Student: The target is an ASCH domain-containing protein: MKHLQFLRRYKDALLSGEKKLTIRTTKPNLRKGDTFIAHCGGRVIGKFKVIDIYLKKIKDITEEEAKLDGFSSKEELLRELRSYYRGLNENKEVVIIKFEPLEIFKDEISSEDFAWGGRKIDPVELAKLLLEKDDRLTEKHREYLEILIKEGSIRKAAIKLGGLNKRGIFRKILREGFIRLKRKGII

The starting design is a 90-residue minibinder: MSFREEYMEIFEEFYELLKRDPEAFFERFRDFARGEFGPSPGLERFLDEVERTLRKLLREGRLEEAREYLEDVFYLFHMYMVFGEDLELR

This is the structural model for those sequences.
């Protein structure tokens, strides 16, 4: 399942189906016909289908493409793009993704709850599950997860390892383990 | 405490730093992101965009919008942690 993230300013336009295009500076891992989940401001908006994906120079963007992106004019769109892109060059190529809604979720669903089947995931409880079920953990990663369980939070565990800059170690182990268990259908 | 709740605590710490000392914020925020995800050209490109956007908003006195933008960046980081999808917010 693919996911795209949108700035919260686009929430209403995505919910209404009015926004049917996004302009990106990098190619996402998406192709024509793919389905993606749109997220906006920590909320799941809905399921969308990629209708088309193509490269275009900024100068060649049309008024219609600007409207589909959720702007009233090309001029307004270009003003917005300048706030994200250094030294706007009219010959710069961007990726245009056209899409249509398949299903708009009317209920306010948090992106985290959607990803975890409607439950908040506690890092300590995930660590316990990984120690029990993940057969790919190294001995070092097991030691880190045991520290996390003992300390009761990622923050405390990181401080135990020498400072808050160590939080990433725990999050990486938890993320990789979660992905493995999800692929196995355990989660 | 859930992953989301912990990330929101980190967000609040960084937002207070952004208000107090923007230069320290930009240095420490990059270090934080590199520690969470490992350095990569895609991450550095995204961090450059975040810095440019936040500096513009601060310079223009748009502190509320800077808070909202930074919060959306943390939502993106959380989703990237969970799904490993594209690191782009637009």
């Amino acid at each position: 399942m693919k996911h795209l993230q949108f700035l919260r300013r686009y929430k209403d336009a995505l919910l209404s189906g009015e926004k049917k295009l996004t302009i990106r500076t990098t190619k996402p891992n998406l192709r024509k016909g793919d389905t993606f989940i749109a997220h906006c401001g920590g909320r799941v908006i809905g399921k969308f289908k990629v209708i088309d994906i193509y490269l275009k120079k900024i100068k060649d963007i049309t008024e219609e493409e600007a409207k589909l992106d959720g702007f009233s004019s090309k001029e307004e769109l270009l003003r917005e793009l300048r706030s994200y892109y250094r030294g706007l060059n009219e010959n710069k190529e961007v990726v245009i993704i056209k899409f249509e809604p398949l299903e708009i979720f009317k209920d306010e669903i948090s992106s985290e709850d959607f990803a975890w089947g409607g439950r908040k995931i506690d890092p300590v409880e995930l660590a316990k599950l990984l120690l029990e079920k993940d057969d790919r953990l190294t001995e070092k990663h097991r030691e880190y997860l045991e520290i996390l369980i003992k300390e009761g939070s990622i923050r405390k565990a990181a401080i135990k390892l020498g400072g808050l800059n160590k939080r990433g170690i725990f999050r990486k182990i938890l993320r990789e383990g979660f992905i493995r268990l999800k692929r196995k259908g355990i989660i | 405490m859930s992953f989301r709740e912990e990330y929101m605590e980190i967000f609040e710490e960084f937002y207070e730093l952004l208000k107090r000392d923007p230069e320290a914020f930009f240095e420490r925020f990059r270090d934080f992101a590199r520690g969470e995800f490992g350095p990569s050209p895609g991450l550095e490109r995204f961090l450059d965009e975040v810095e440019r956007t936040l500096r513009k908003l601060l310079r223009e006195g748009r502190l509320e919008e800077a808070r909202e933008y930074l919060e959306d960046v943390f939502y993106l980081f959380h989703m990237y942690m969970v799904f490993g999808e594209d690191l782009e917010l637009r």

Where do they meet?

Tutor: Binder helices 1 and 2 face a basic patch around target Arg155, Arg167 and Arg171. Helix 3 lies near target Ser83, helix 4 crosses target Gln5 and Arg8, and the tail reaches target Asp69. Every structure and outcome here is computed, not measured.

Student: The best design so far is our template. Binder Phe37 has no steady contact, Met79 touches target Gln5 and Ser111, and Arg90 pairs with target Asp69 near Lys19. How would F37N/M79F/R90Y change the interaction?

Tutor: It is predicted to strengthen it, and becomes the template. Asn37 remains unengaged, Phe79 adds target Glu112, and Tyr90 hydrogen-bonds to target Tyr10 and Asp69 while resting against Phe71, Leu81 and Tyr85. Aromatic packing may help, but no mutation is isolated.

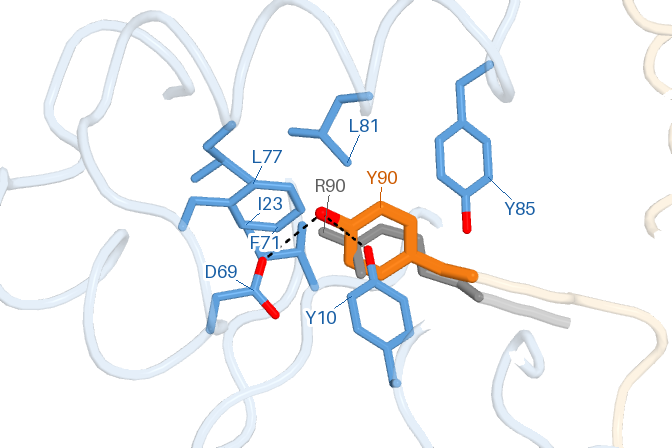
R90Y near target Tyr10, Asp69 and Leu81, with the old side chain gray, the new orange and target residues blue. Here and below, any dashes link polar atoms that lie close in one sampled model; a bond that most other predictions lack is treated as absent in the text.

Student: Binder Glu49 touches target Tyr85, and Arg52 bonds to the target backbone beside Arg86. Is E49R/R52F harmful or helpful?

Tutor: Helpful, by prediction, and it becomes the template. Arg49 hydrogen-bonds to target Thr25, and Phe52 lies along target Ser83 through Arg86. A ring may suit that stretch better than a positive charge.

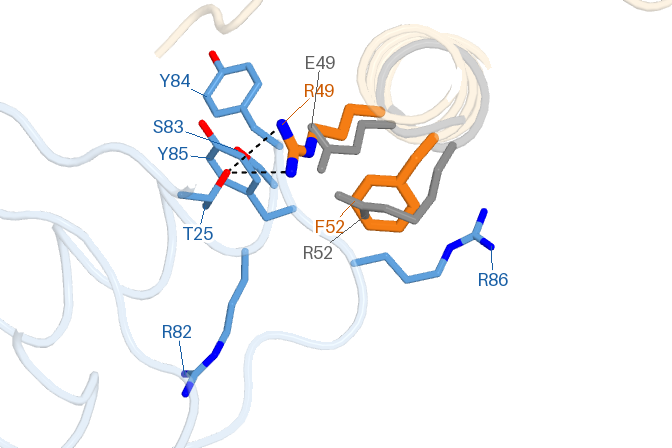
E49R/R52F near target Thr25, Tyr84, Tyr85 and Arg86.

Student: Binder Glu13 pairs with target Arg155, and Leu76 touches target Gln5. Is E13Q/L76Y going to bind worse?

Tutor: Yes, worse in the model. Tyr76 still touches Gln5, but Gln13 loses the salt bridge, a plausible cost.

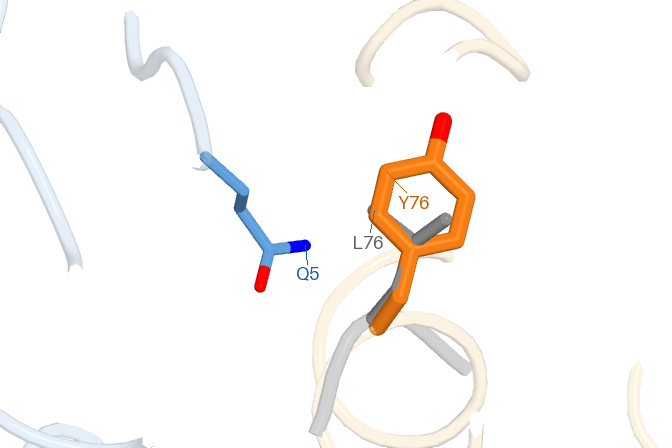
L76Y beside target Gln5.

Student: Binder Glu88 hydrogen-bonds to target Thr25 and Thr26, and Tyr90 to target Asp69. Is E88D/Y90R a poorer binder than the template?

Tutor: No, a predicted equivalent, so the template stays. Asp88 only touches target Arg24, while Arg90 pairs with target Asp69 and Glu80, perhaps offsetting the lost bonds.

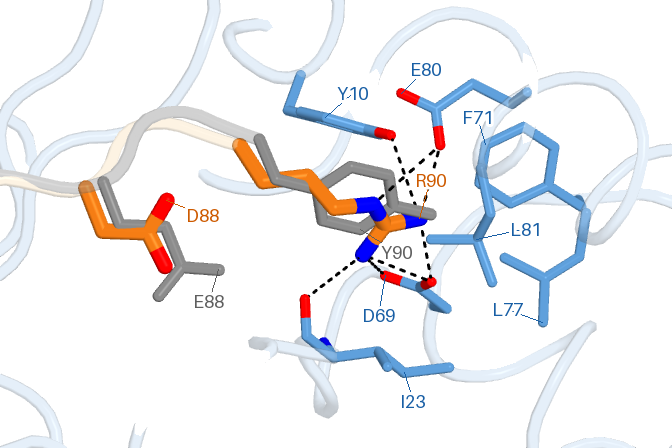
E88D/Y90R with target Tyr10, Asp69 and Glu80.

Student: Binder His78 bonds to target Glu112, and Phe79 now covers target His3, Leu4, Gln5 and His39. How would H78F/F79M change the interaction?

Tutor: It is expected to change little. Phe78 meets target Glu112 and Ala115, while Met79 keeps only His39. Packing gained may balance packing lost.

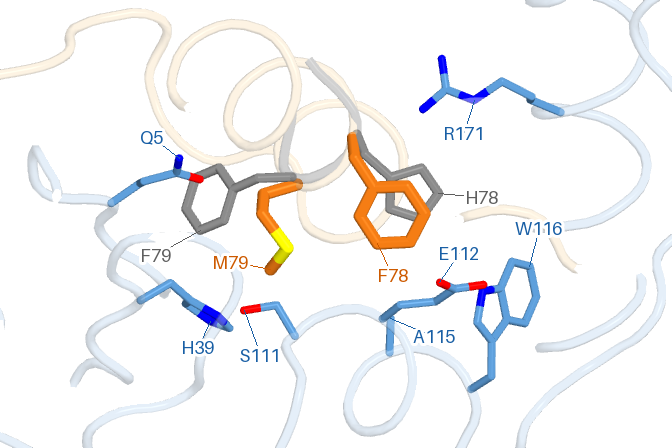
H78F/F79M near target His39, Glu112 and Ala115.

Student: Binder Gly35 grazes target Asn165 and Gly168, Phe83 contacts target His3, His39, Phe114 and Ala115, and Tyr90 bonds to target Asp69. Is G35E/F83Y/Y90R harmful or helpful?

Tutor: Very harmful, as modelled. Glu35 finds no steady partner, Tyr83 loses His39 and Phe114, and Arg90 pairs with Asp69. Binder Glu6 also loses its bonds to the basic patch, suggesting a disturbance there.

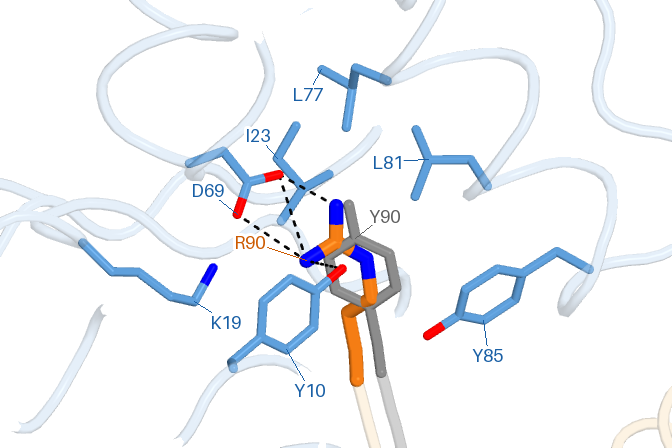
Y90R near target Lys19, Asp69 and Leu81.

Student: Binder Ile10 rests on target Leu164 and Arg167, and Asp31 bonds to target Asn165. Is I10N/D31L going to bind worse?

Tutor: Yes, far worse by prediction. Asn10 only brushes Arg167, and Leu31 disengages. Losing both hydrophobic packing and a hydrogen bond probably explains it.

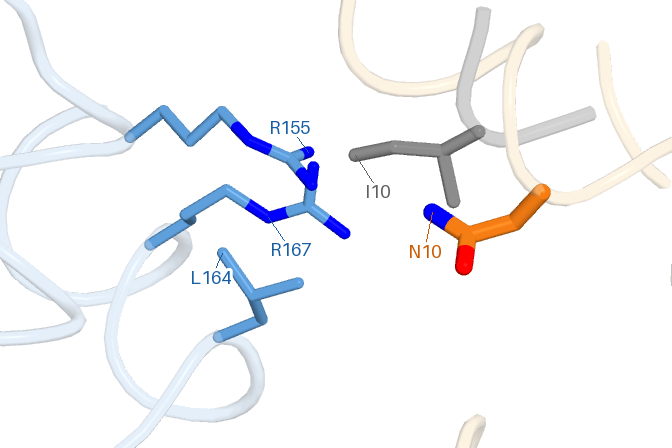
I10N near target Leu164 and Arg167.

Student: Binder Glu36 pairs with target Arg167 and Arg171, and Phe79 covers the target strands around His3 and His39. Is E36L/F79I a poorer binder?

Tutor: Yes, it is computed to be poorer. Ile79 keeps the same partners, while Leu36 touches target Gly168 and Arg171 without salt bridges. The missing charge seems the likelier cause.

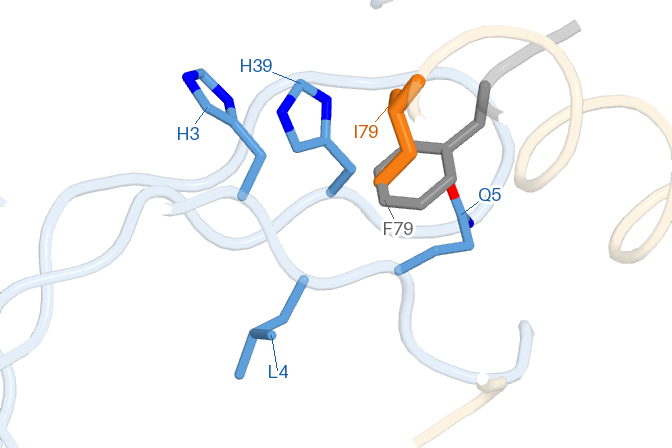
F79I against target His3, Leu4, Gln5 and His39.

Student: Binder Lys56 touches target Ser83, Phe83 reaches target His39 and Phe114, and Tyr90 bonds to target Asp69. How would K56R/F83Y/Y90R change the interaction?

Tutor: Hardly at all, by prediction. Arg56 bonds to Ser83's backbone, Tyr83 retains target His3 and Ala115, and Arg90 pairs with Asp69. This casts suspicion on G35E in the earlier trial, unless Arg56 compensates here.

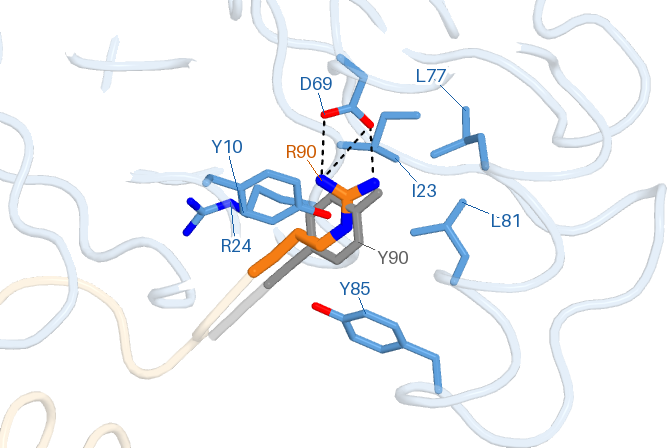
Y90R near target Arg24, Asp69 and Leu81.

Student: Binder Glu6 bonds to the backbone of target Ile154 and Arg155 and pairs with Arg167, while Tyr90 bonds to target Asp69. Is E6W/Y90F harmful or helpful?

Tutor: The prediction is very harmful. Trp6 merely touches target Arg171, and Phe90 nestles among target Phe71, Leu77 and Leu81 without hydrogen bonds. Lost polar anchoring at either end could be responsible.

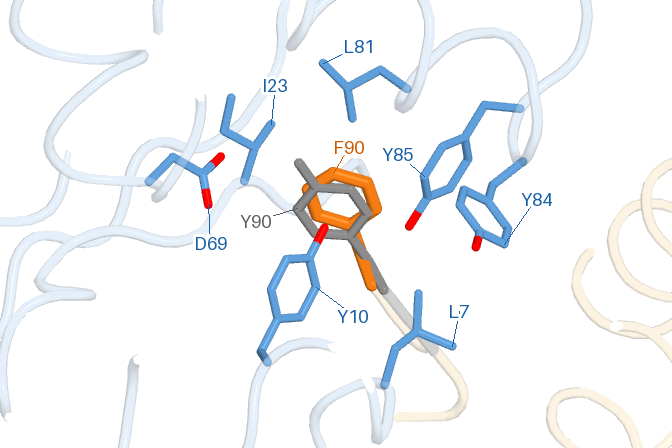
Y90F near target Asp69, Leu81 and Tyr85.

Student: Binder Arg4 touches target Glu112, Lys56 target Ser83, and Phe83 the target patch around Phe114. Is R4Q/K56R/F83Y going to bind worse?

Tutor: No, about equally in the model. Gln4's backbone bonds to Glu112, Arg56 bonds to Ser83, and Tyr83 loses only Phe114. Most packing survives, which may explain the tolerance.

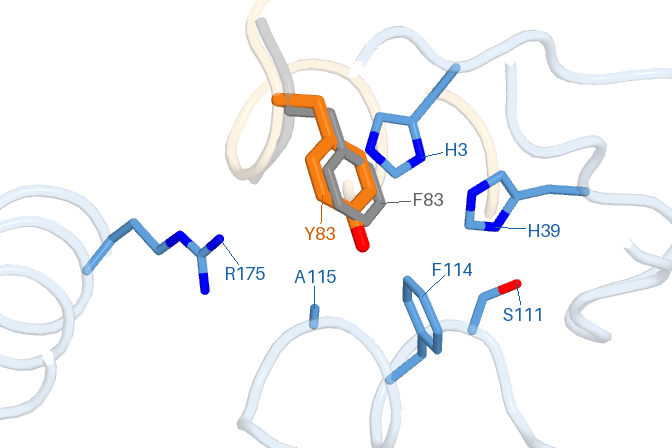
F83Y near target His3, His39, Phe114 and Ala115.

Student: Binder Tyr69 contacts target Leu7 and Tyr84, and Tyr75 covers target Gly41 and Gly42. Is Y69Q/Y75N a poorer binder?

Tutor: Yes, poorer as computed. Both replacements only skim the target. Glycines expose backbone that a broad ring probably covers better than a small amide.

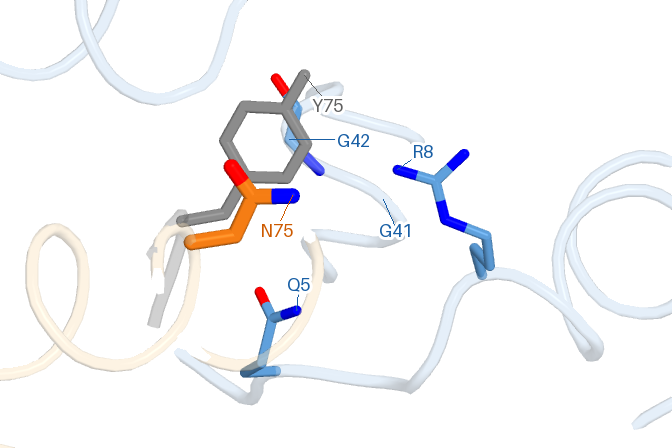
Y75N near target Gly41 and Gly42.

Student: Binder Phe52 spans target Ser83 through Arg86, Glu71 pairs with target Arg8, and Phe83 meets target His3 and Phe114. How would F52L/E71S/F83N change the interaction?

Tutor: It is predicted to weaken it. Leu52 keeps only target Tyr85 and Arg86, Ser71 hydrogen-bonds to Arg8, and Asn83 makes scant contact. Reduced packing and the lost salt bridge may both matter.

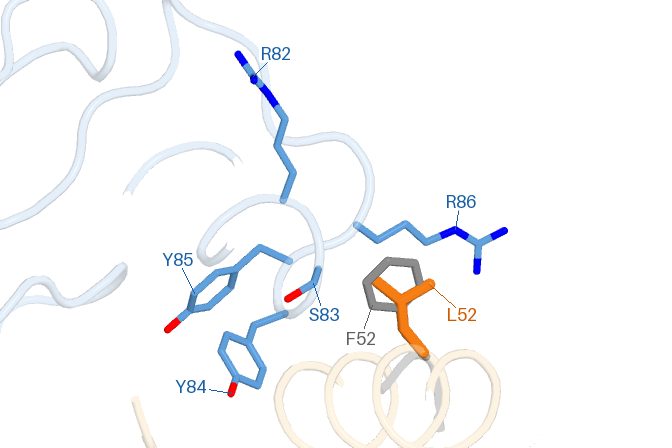
F52L beside target Ser83, Tyr84, Tyr85 and Arg86.

Student: Binder Arg49 bonds to target Thr25, and Leu89 touches target Gln5 and Leu7. Is R49E/L89A harmful or helpful?

Tutor: Harmful, in the model. Glu49 trades Thr25 for a salt bridge with target Arg86, and Ala89 loses Leu7. The new pairing apparently cannot cover the losses.

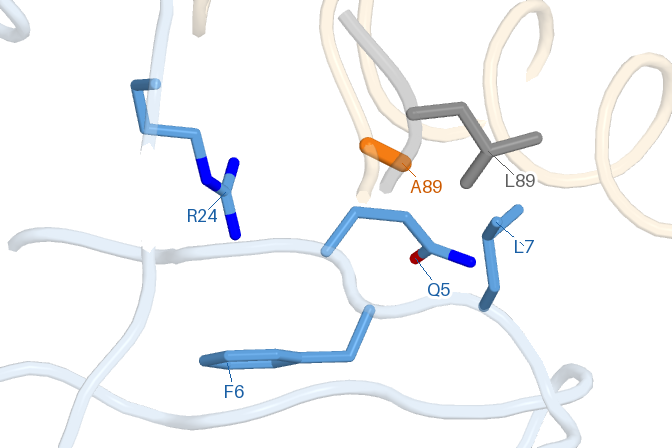
L89A near target Gln5 and Leu7.

Student: Binder Tyr7 grazes target Glu112 and Arg167, Glu13 pairs with target Arg155, and Leu89 touches target Gln5 and Leu7. Is Y7Q/E13R/L89F going to bind worse?

Tutor: Yes, it is expected to. Gln7 stays peripheral and Phe89 keeps both partners, but Arg13 sits near Arg155, probably repelling it. Both trials removing Glu13 fare worse.

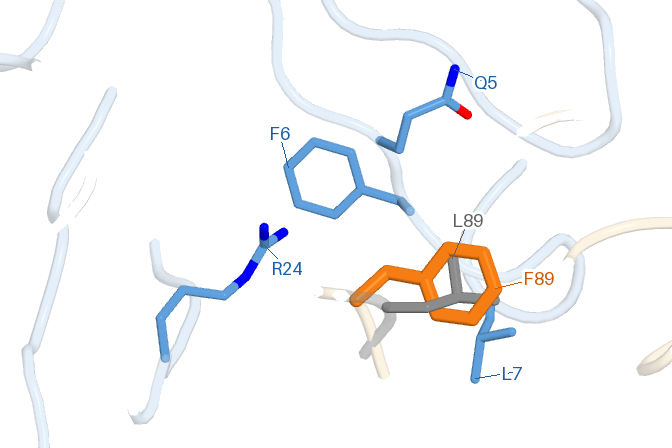
L89F near target Gln5 and Leu7.

Student: Binder Glu6 bonds to target Ile154, Arg155 and Arg167, and Gly35 grazes target Asn165. Is E6V/G35S a poorer binder?

Tutor: Yes, poorer by prediction. Ser35 bonds to Asn165's backbone, but Val6 has no lasting contact. Losing the acid is a plausible cause, though replacing the glycine may also cost something.

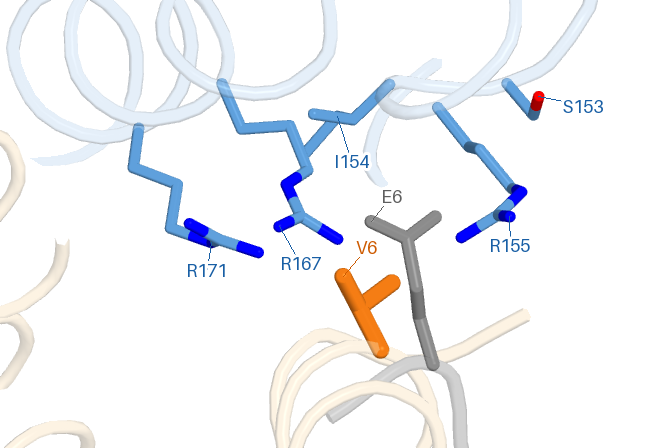
E6V near target Ile154, Arg155 and Arg167.

Student: Binder Phe32 touches target Leu164, Glu71 pairs with target Arg8, and Tyr75 covers target Gly41 and Gly42. How would F32K/E71D/Y75L change the interaction?

Tutor: It would weaken it, as modelled. Asp71 and Leu75 keep their partners, but Lys32 leaves Leu164, suggesting that hydrophobic contact matters.

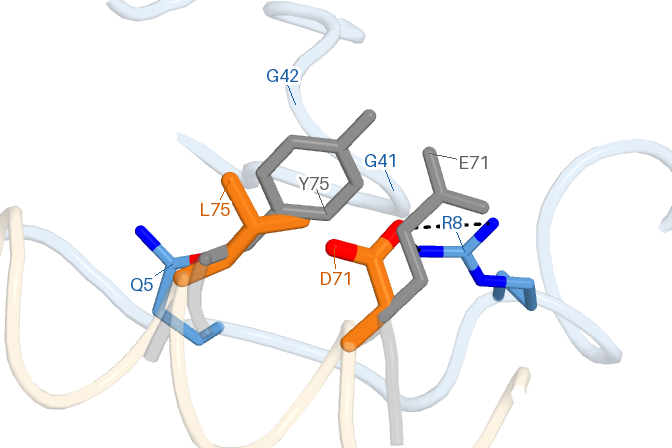
E71D/Y75L near target Arg8, Gly41 and Gly42.

Student: Which design is best overall?

Tutor: The second trial's template, carrying F37N/E49R/R52F/M79F/R90Y, is predicted to bind far better than the start, with a confidently modelled interface: MSFREEYMEIFEEFYELLKRDPEAFFERFRDFARGENGPSPGLERFLDRVEFTLRKLLREGRLEEAREYLEDVFYLFHFYMVFGEDLELY

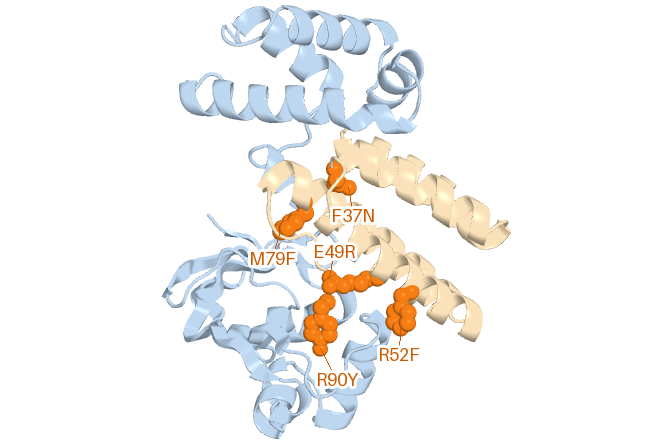
The final complex, with the target pale blue, the binder pale orange and side chains differing from the start as orange spheres.

Student: What does this target want from a binder?

Tutor: Every trial combines mutations, so individual roles are inferred. The predictions favor acids at binder positions 6, 13 and 36, facing target Arg155, Arg167 and Arg171, and at 71, facing target Arg8. They favor hydrophobic Ile10 and Phe32 against target Leu164, and Leu89 against target Leu7.

They also favor aromatics at binder positions 52, 69, 75 and 83, and a side chain at 90 that bonds to target Asp69, whether tyrosine or arginine. They disfavor removing or reversing those acids, shrinking the rings, making the hydrophobic contacts polar and, tentatively, replacing binder Gly35.